Substitutions in a nanobody against a Coriobacteriia serine protease

The target is a serine protease from Coriobacteriia: MYEPSRVLASFYVAGFQFGEGALVLGDLTVGARLEMVLEPDNPHDPSAIALRFAGKRIGYIPAEHNELFATMLYYGHADALECIIQQVSPERSPWHQVRAAVYIADARSVQQ

The starting nanobody, numbered sequentially along its chain: AVQLQASGGGFVQPGGSLRLSCAASGFTFSLSLMGWFRQAPGKEREFVSAINGSGDITYYADSVKGRFTISRDNSKNTVYLQMNSLRAEDTATYYCAAQDERYRKNPDPNYWGQGTQVTVSS

A model of the two together, with the target as the first chain:
Amino acid sequence: MYEPSRVLASFYVAGFQFGEGALVLGDLTVGARLEMVLEPDNPHDPSAIALRFAGKRIGYIPAEHNELFATMLYYGHADALECIIQQVSPERSPWHQVRAAVYIADARSVQQ
Amino acid sequence: AVQLQASGGGFVQPGGSLRLSCAASGFTFSLSLMGWFRQAPGKEREFVSAINGSGDITYYADSVKGRFTISRDNSKNTVYLQMNSLRAEDTATYYCAAQDERYRKNPDPNYWGQGTQVTVSS
Repeated sequence: MYEPSRVLASFYVAGFQFGEGALVLGDLTVGARLEMVLEPDNPHDPSAIALRFAGKRIGYIPAEHNELFATMLYYGHADALECIIQQVSPERSPWHQVRAAVYIADARSVQQ
Repeated sequence: AVQLQASGGGFVQPGGSLRLSCAASGFTFSLSLMGWFRQAPGKEREFVSAINGSGDITYYADSVKGRFTISRDNSKNTVYLQMNSLRAEDTATYYCAAQDERYRKNPDPNYWGQGTQVTVSS
């Protein structure tokens, strides 16, 4: 049976080195969920989407991916999206320590 | 305009030392992550070292740990790379890179210098 991929974007978490990410780096695991939070008051990018783990901002979705996701979040469709850690590499450069992906949720299987 | 100007490269014998400097302008240096990358001919550019804005967190590639030391002087808008115990495999063009906090959501350094050549040869 044909089944399209649910991955909408995959990226290194931007700005990880500027947030509270160092405080939680040891707790980050592949498969963990990240909360996507709009930052409309962000003076550098009004479509910015912050990523949080355990209440701490660890970085951002890169700006090149923001337009669709920010629109979906603004209009209340957060449940359609899941942001999941794909890779944690504490030994790499600060720009390449955490990869994540945004998935479209599979609403077809929620009903029971 | 943002400028990153790397200098201090040169020709040195194995076991020798060099100190690279990168002078920065056009952004808030004290809030920026600064880094060094290098690229040998025919190879991909690789990470060498980085330092956060306050200077209290440093990062090193495994291949340079214990031999290279990154530092910064925020009063001079300059980042340094002290390279000791140099080896032939350290031969490369060394690039200064920066990520301004205004672009904290970018997944890579925003700004790149032109590079300075380091050649380690007997």

All structures and outcomes here are predictions, with no binding measurements behind them.

Trial 1 makes the substitution K105L in the binder's CDR3 loop, where Lys105 lies against target Tyr60 and forms a salt bridge with Asp45. The change is computed to be favorable and becomes the running best. Leu105 touches both residues, adds target Ala48 and forms a backbone hydrogen bond with target Ala63. Nonpolar packing seems to matter more here than the charge pair.

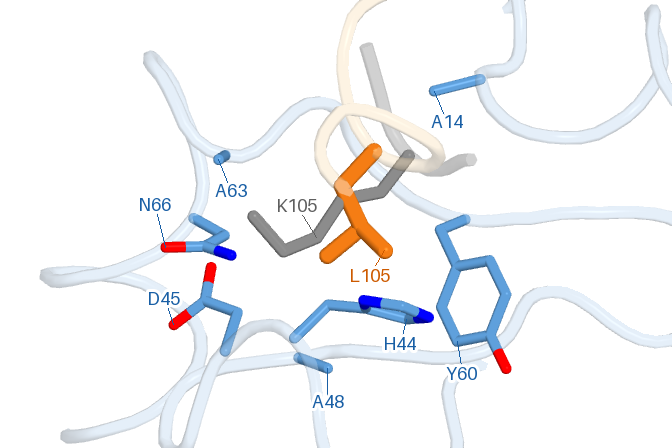
K105L, with the old side chain gray, the new one orange and target residues, including Asp45, Ala48, Tyr60 and Ala63, blue. Here and below, any dashes link polar atoms that lie close in one sampled model; the text counts only contacts that most of the models share.

Trial 2, D108W, replaces a CDR3 aspartate that hydrogen bonds to target His96. It is computed to be unfavorable. Trp108 only grazes target Trp95, and binder Pro107 loses contact with target Pro62, so the large ring appears to offer little in exchange.

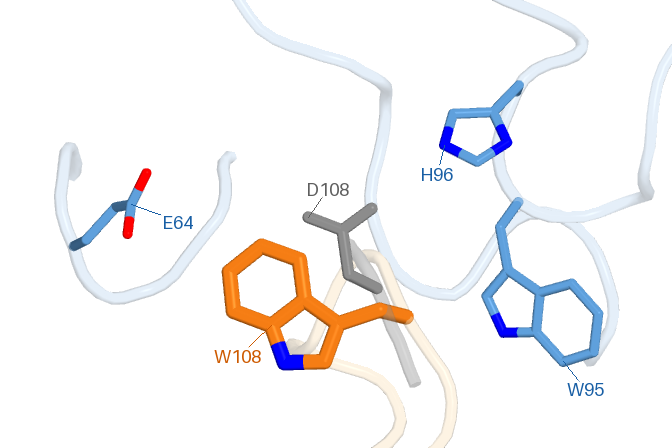
D108W near target Glu64, Trp95 and His96.

Trial 3 tests Y59L in CDR2, where the tyrosine rests on target Pro94. The computed effect is strongly unfavorable. No reliable binding arrangement emerges, so there are no new contacts to read, though leucine may be a poor substitute for a flat ring against proline.

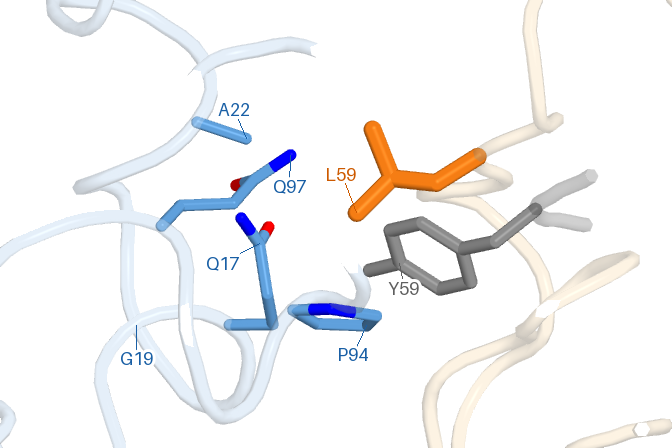
Y59L near target Gln17, Pro94 and Gln97.

Trial 4, Y59E, puts an acid in place of the same tyrosine beside target Pro94. This is computed to be unfavorable. Glu59 still touches the proline, while binder Ile57 gains target Gly19 and binder Pro107 loses target Pro62. A charged side chain probably covers the nonpolar proline less well.

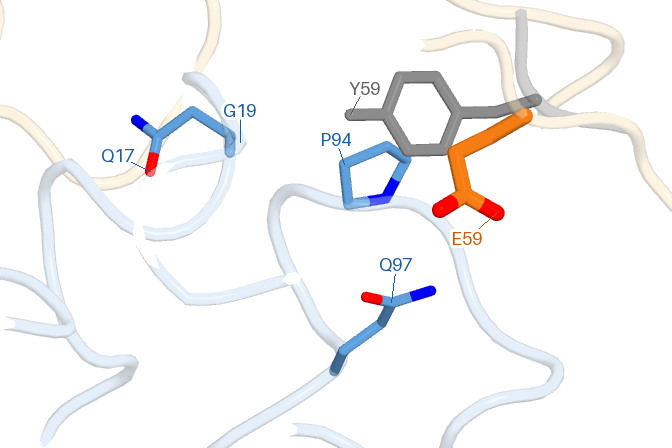
Y59E near target Gly19, Pro94 and Gln97.

Trial 5 combines G35M in CDR1 with R102Y in CDR3, whose original residues lightly touch target Trp95 and His44, respectively. The pair is computed to be strongly unfavorable, and the binder cannot be placed with confidence. Crowding near the tryptophan is possible, but the two effects cannot be separated.

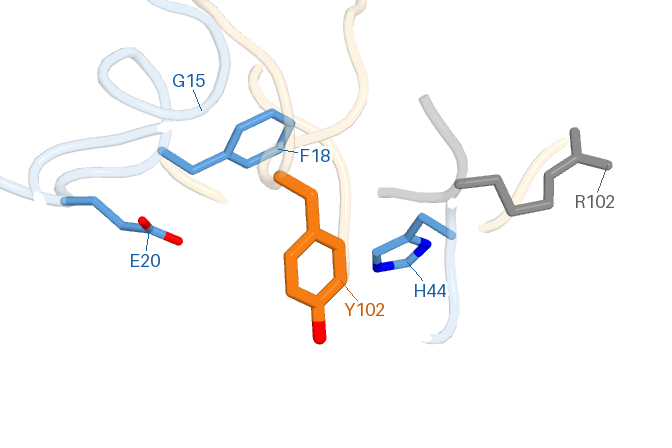
R102Y near target Phe18 and His44, with the variant laid onto the earlier design's pose.

Trial 6 pairs R104L with L105I. Binder Arg104 contacts target Phe18 and His44 and bonds to the Gly15 backbone, while binder Leu105 sits against target Asp45, Ala48 and Tyr60. The computed result is unfavorable. Both positions keep their backbone hydrogen bonds, but Leu104 trades target His44 for packing on Gly15 and Tyr60, and Ile105 trades target Ala48 for Ala63. Either change in fit could be responsible.

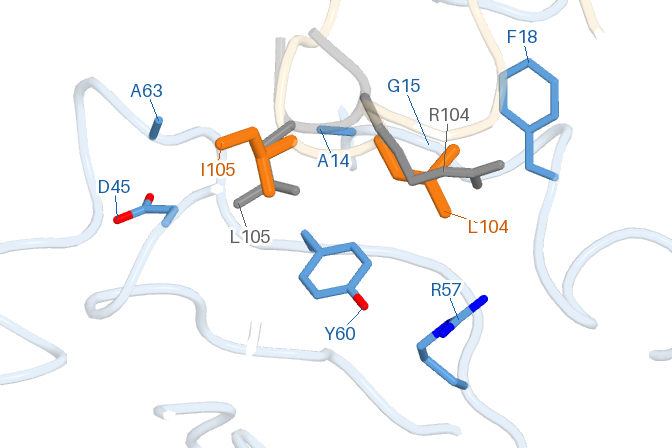
R104L and L105I among target Gly15, Phe18, Asp45, Tyr60 and Ala63.

Trial 7, Y59M, exchanges the ring on target Pro94 for a flexible nonpolar chain. The substitution is computed to be unfavorable. Met59 retains the contact, which suggests that hydrophobicity alone does not reproduce the tyrosine's fit.

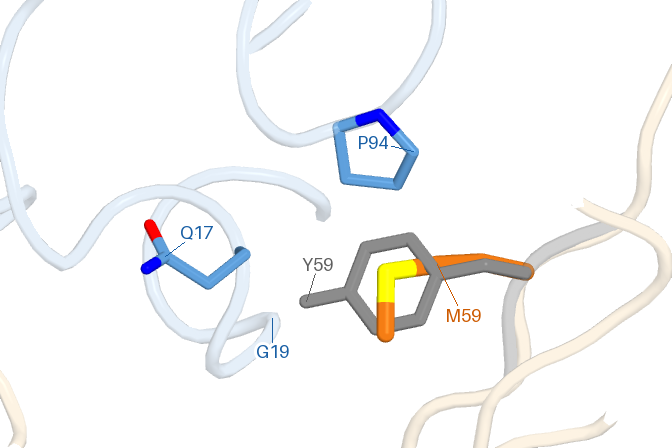
Y59M near target Gln17, Gly19 and Pro94, with the old binder laid onto the new pose.

Trial 8, L33V, shortens a CDR1 residue that touches target Gln17 and Trp95. It is computed to be favorable and joins Leu105 in the running best. Val33 keeps both contacts and adds target Phe18, and binder Ile57 reaches target Gly19 and Ala22. Binder Pro107 and Asp108 release target Pro62 and His96, respectively. The smaller side chain may let this side of the binder settle closer.

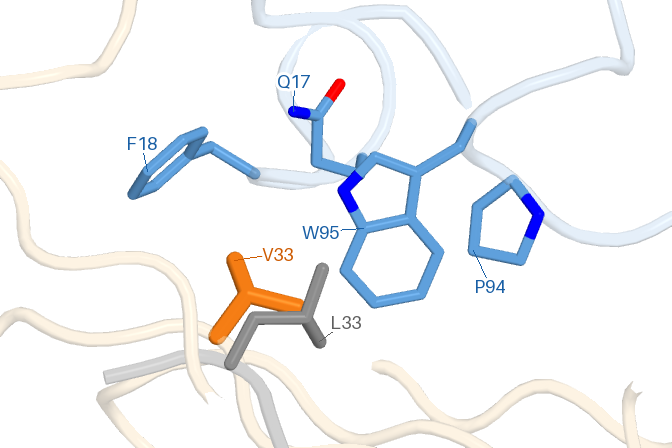
L33V among target Gln17, Phe18, Pro94 and Trp95.

Trial 9 makes Y103N, R104Q and P107T in CDR3. Binder Tyr103 has no persistent contact, Arg104 bonds to the target's Gly15 backbone and lies on its Phe18 and Tyr60, and binder Pro107 skims target Trp95. Computed to be favorable, all three enter the running best.

Asn103 also lacks a steady partner, and Gln104 keeps target Gly15 and Phe18. Thr107 meets target Tyr12, Ala14 and Pro62 and makes a backbone hydrogen bond to His96. Binder Asp108 regains its bond to target His96, while binder Ile57 loses target Gly19 and binder Glu101 loses a bond to target His44. The threonine's new packing is a plausible contributor, but no substitution is isolated.

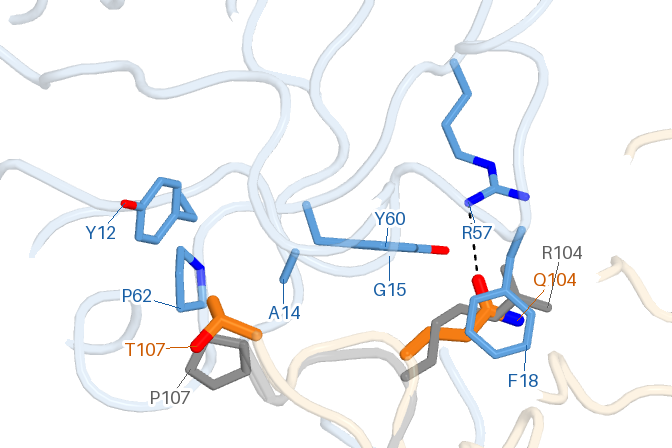
R104Q and P107T near target Tyr12, Ala14, Gly15, Phe18 and Pro62.

Trial 10 combines Q99W, Q104D and L105S. In CDR3, Gln99 hydrogen bonds to target Gln17 and Trp95, Gln104 rests on target Phe18, and Leu105 fills the site around target Ala48 and Tyr60. The set is computed to be strongly unfavorable and yields no dependable model of the complex. Disturbing polar and nonpolar contacts together may remove too much support.

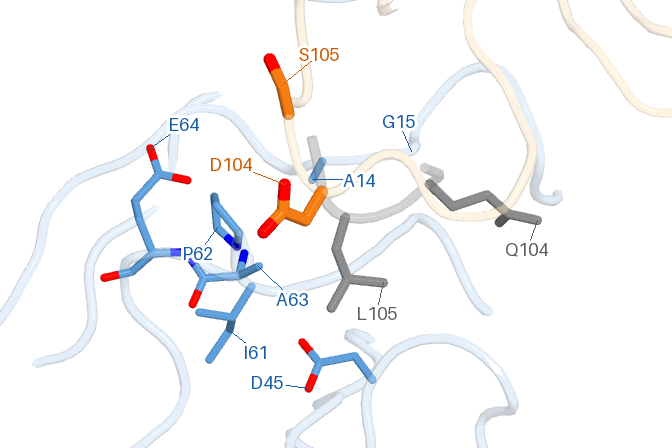
Q104D and L105S near target Gly15, Asp45 and Ala63, with the variant laid onto the earlier design's pose.

Trial 11 applies L105I alone, at the leucine touching target Asp45, Ala48, Tyr60 and Ala63. The computed effect is strongly unfavorable. Ile105 keeps the backbone bond but again misses target Ala48, and binder Thr107 loses its bond to target His96. Isoleucine branches closer to the backbone than leucine, so shape probably matters even at equal size.

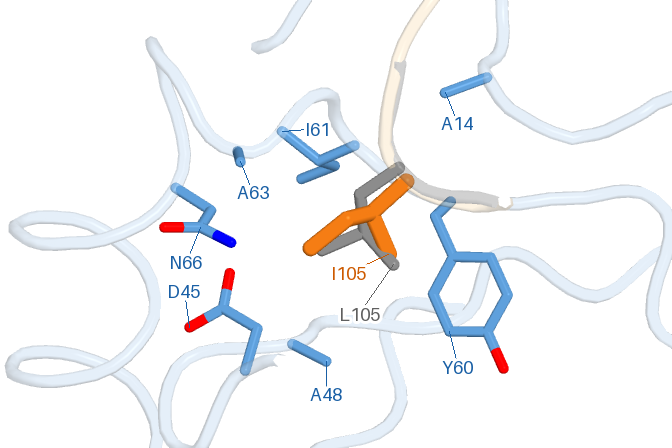
L105I among target Asp45, Ala48, Tyr60 and Ala63.

Trial 12, L31T, alters a CDR1 residue in marginal contact with target Phe18. It is computed to be neutral, and the running best keeps Leu31. Thr31 is just as peripheral, which likely explains the indifference.

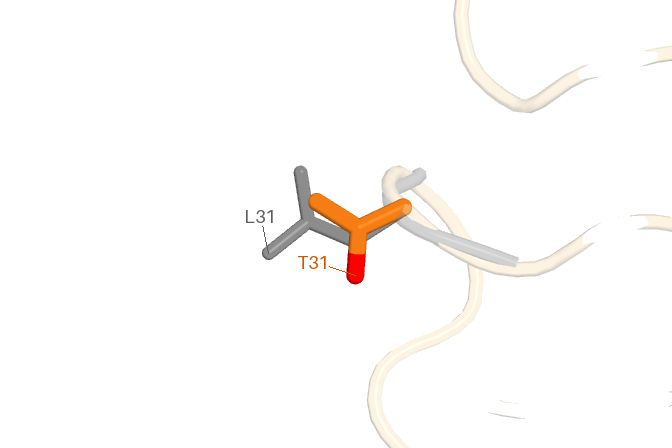
L31T, with no target residue close enough to be drawn.

Trial 13 joins E101L with L105G. Binder Glu101 only brushes target Phe18 and His44, whereas binder Leu105 packs around target Ala48 and Tyr60. Together they are computed to be unfavorable. Leu101 settles on target Phe18 and binder Gln104 bonds to target Asn42, but Gly105 retains only its backbone bond. The lost packing probably outweighs the gains.

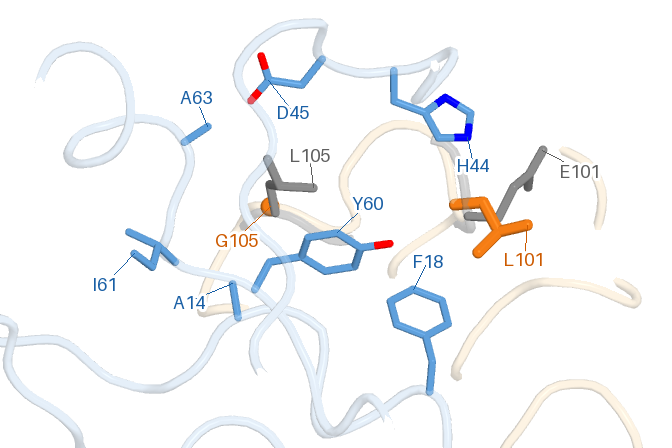
E101L and L105G near target Phe18, His44, Tyr60 and Ala63.

Trial 14, G35F, adds a ring where the binder's glycine scarcely reaches target Trp95. This is computed to be strongly unfavorable, and the binder's position becomes uncertain. As with Met35 earlier, a bulky side chain may take space that the tryptophan needs.

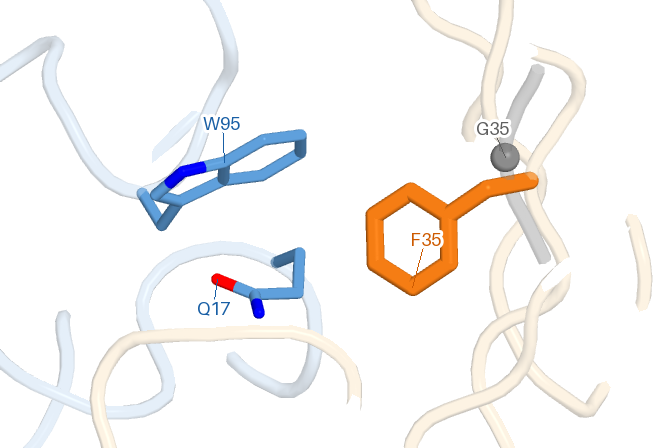
G35F beside target Gln17 and Trp95.

Trial 15 makes Y59Q, R102Y and L105Y, at residues that contact target Pro94, His44 and the Ala48 site, respectively. The combination is computed to be strongly unfavorable. Gln59 and Tyr102 keep those partners, Gln59 adds a hydrogen bond to target Gln97, and binder Ile57 shifts from target Ala22 to Gly19. Tyr105 reaches target His44 and bonds to Asn42, but loses Ala48 and the backbone bond to Ala63. The new hydrogen bonds apparently do not make up for the altered fit.

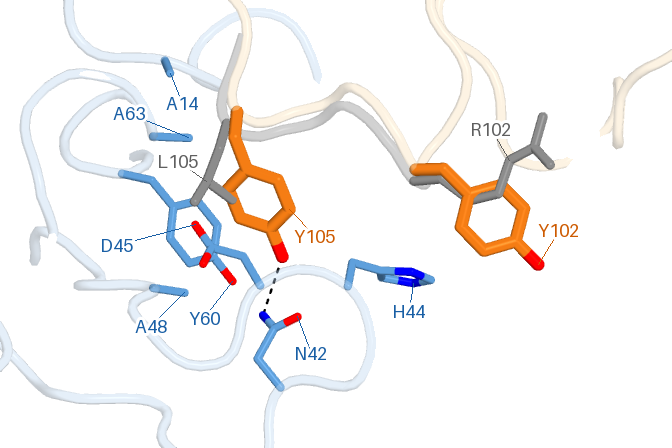
R102Y and L105Y near target Asn42, His44, Ala48 and Ala63.

Trial 16 pairs V33T with D108Y. Binder Val33 touches target Gln17, Phe18 and Trp95, and binder Asp108 bonds to target His96. The pair is computed to be favorable and is carried into the running best. Thr33 keeps target Gln17 and Trp95. That tryptophan gains contact with binder Phe47, loses packing with binder Gln99 and is only grazed by Tyr108. Binder Ile57 leaves target Ala22, and the bonds to target His96 disappear. These contacts do not readily explain the gain.

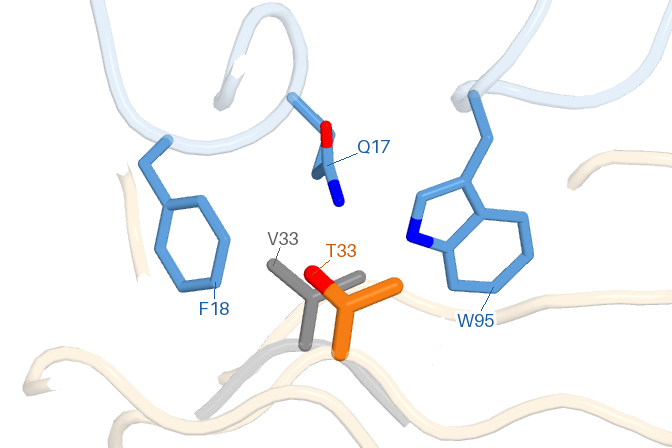
V33T beside target Gln17, Phe18 and Trp95.

Trial 17, Y59F, removes the hydroxyl from the ring on target Pro94. The computed outcome is unfavorable. Phe59 keeps the proline and adds target Gln17 and Gln97, while binder Ile57 gains target Ala22 and binder Gln104 loses target Tyr60. The hydroxyl seems to matter along with the ring, although the contacts do not show why.

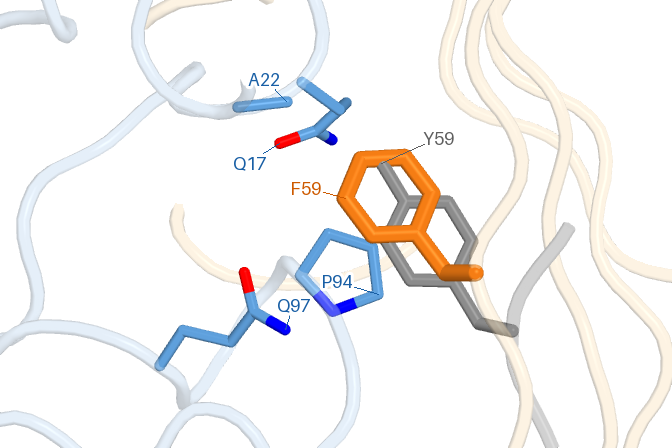
Y59F among target Gln17, Ala22, Pro94 and Gln97.

Trial 18 combines Q99E, Q104R and L105F. Binder Gln99 bonds to target Gln17 and Trp95, while binder Gln104 and Leu105 share target Tyr60 and bond to the target backbone. The set is computed to be strongly unfavorable. Yet those hydrogen bonds persist, Arg104 forms a salt bridge with target Glu20, and Phe105 adds target His44. Arg104 also approaches the like charge of target Arg57, and binder Phe47 loses target Trp95. Repulsion, burial of an acid or crowding could each contribute, but the contacts leave the cause open.

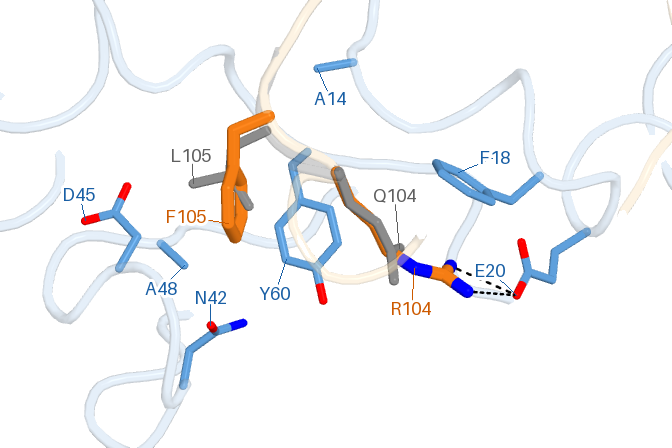
Q104R and L105F near target Phe18, Glu20, Asp45 and Tyr60.

Trial 19, Y108S, removes a ring that lightly touches target Trp95. It is computed to be neutral, so Tyr108 stays. Ser108 makes the same faint contact, suggesting that the gain in trial 16 did not depend on the ring.

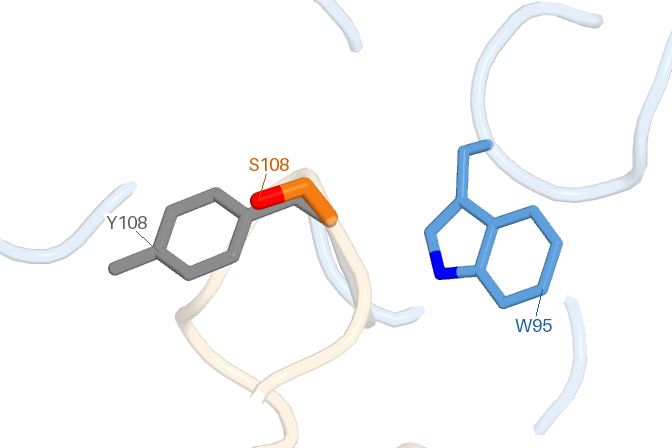
Y108S beside target Trp95.

The overall best design comes from trial 16 and is computed to be far more favorable than the start, with a confidently predicted interface. It carries L33T, Y103N, R104Q, K105L, P107T and D108Y.

Its sequence is: AVQLQASGGGFVQPGGSLRLSCAASGFTFSLSTMGWFRQAPGKEREFVSAINGSGDITYYADSVKGRFTISRDNSKNTVYLQMNSLRAEDTATYYCAAQDERNQLNTYPNYWGQGTQVTVSS

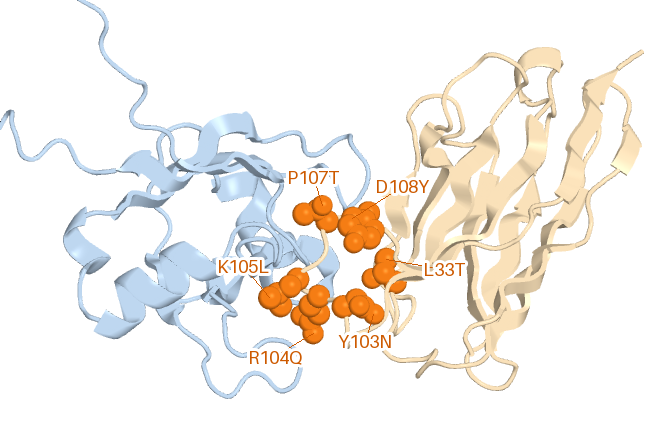
The final complex, with the target pale blue, the binder pale orange and side chains that differ from the start as orange spheres.

The predictions favor a binder that surrounds target Pro94 and Trp95, using its own Thr33, Phe37, Phe47, Ala50, Tyr59 and Pro109. They favor a small branched residue at binder position 33, glycine at 35 and tyrosine at 59, with Gln99 retained to hydrogen bond to target Gln17 and Trp95. Along CDR3, positions 104 and 105 pair with the target backbone at Gly15 and Ala63. Leucine is the preferred side chain at 105, and the best design has glutamine at 104 and a threonine at 107 that packs against target Tyr12, Ala14 and Pro62. Binder positions 31 and 108 allow some variation, although tryptophan at 108 is disfavored. The predictions argue against bulk at 35, replacing Tyr59 and reshaping Leu105, even when a substitution adds contacts.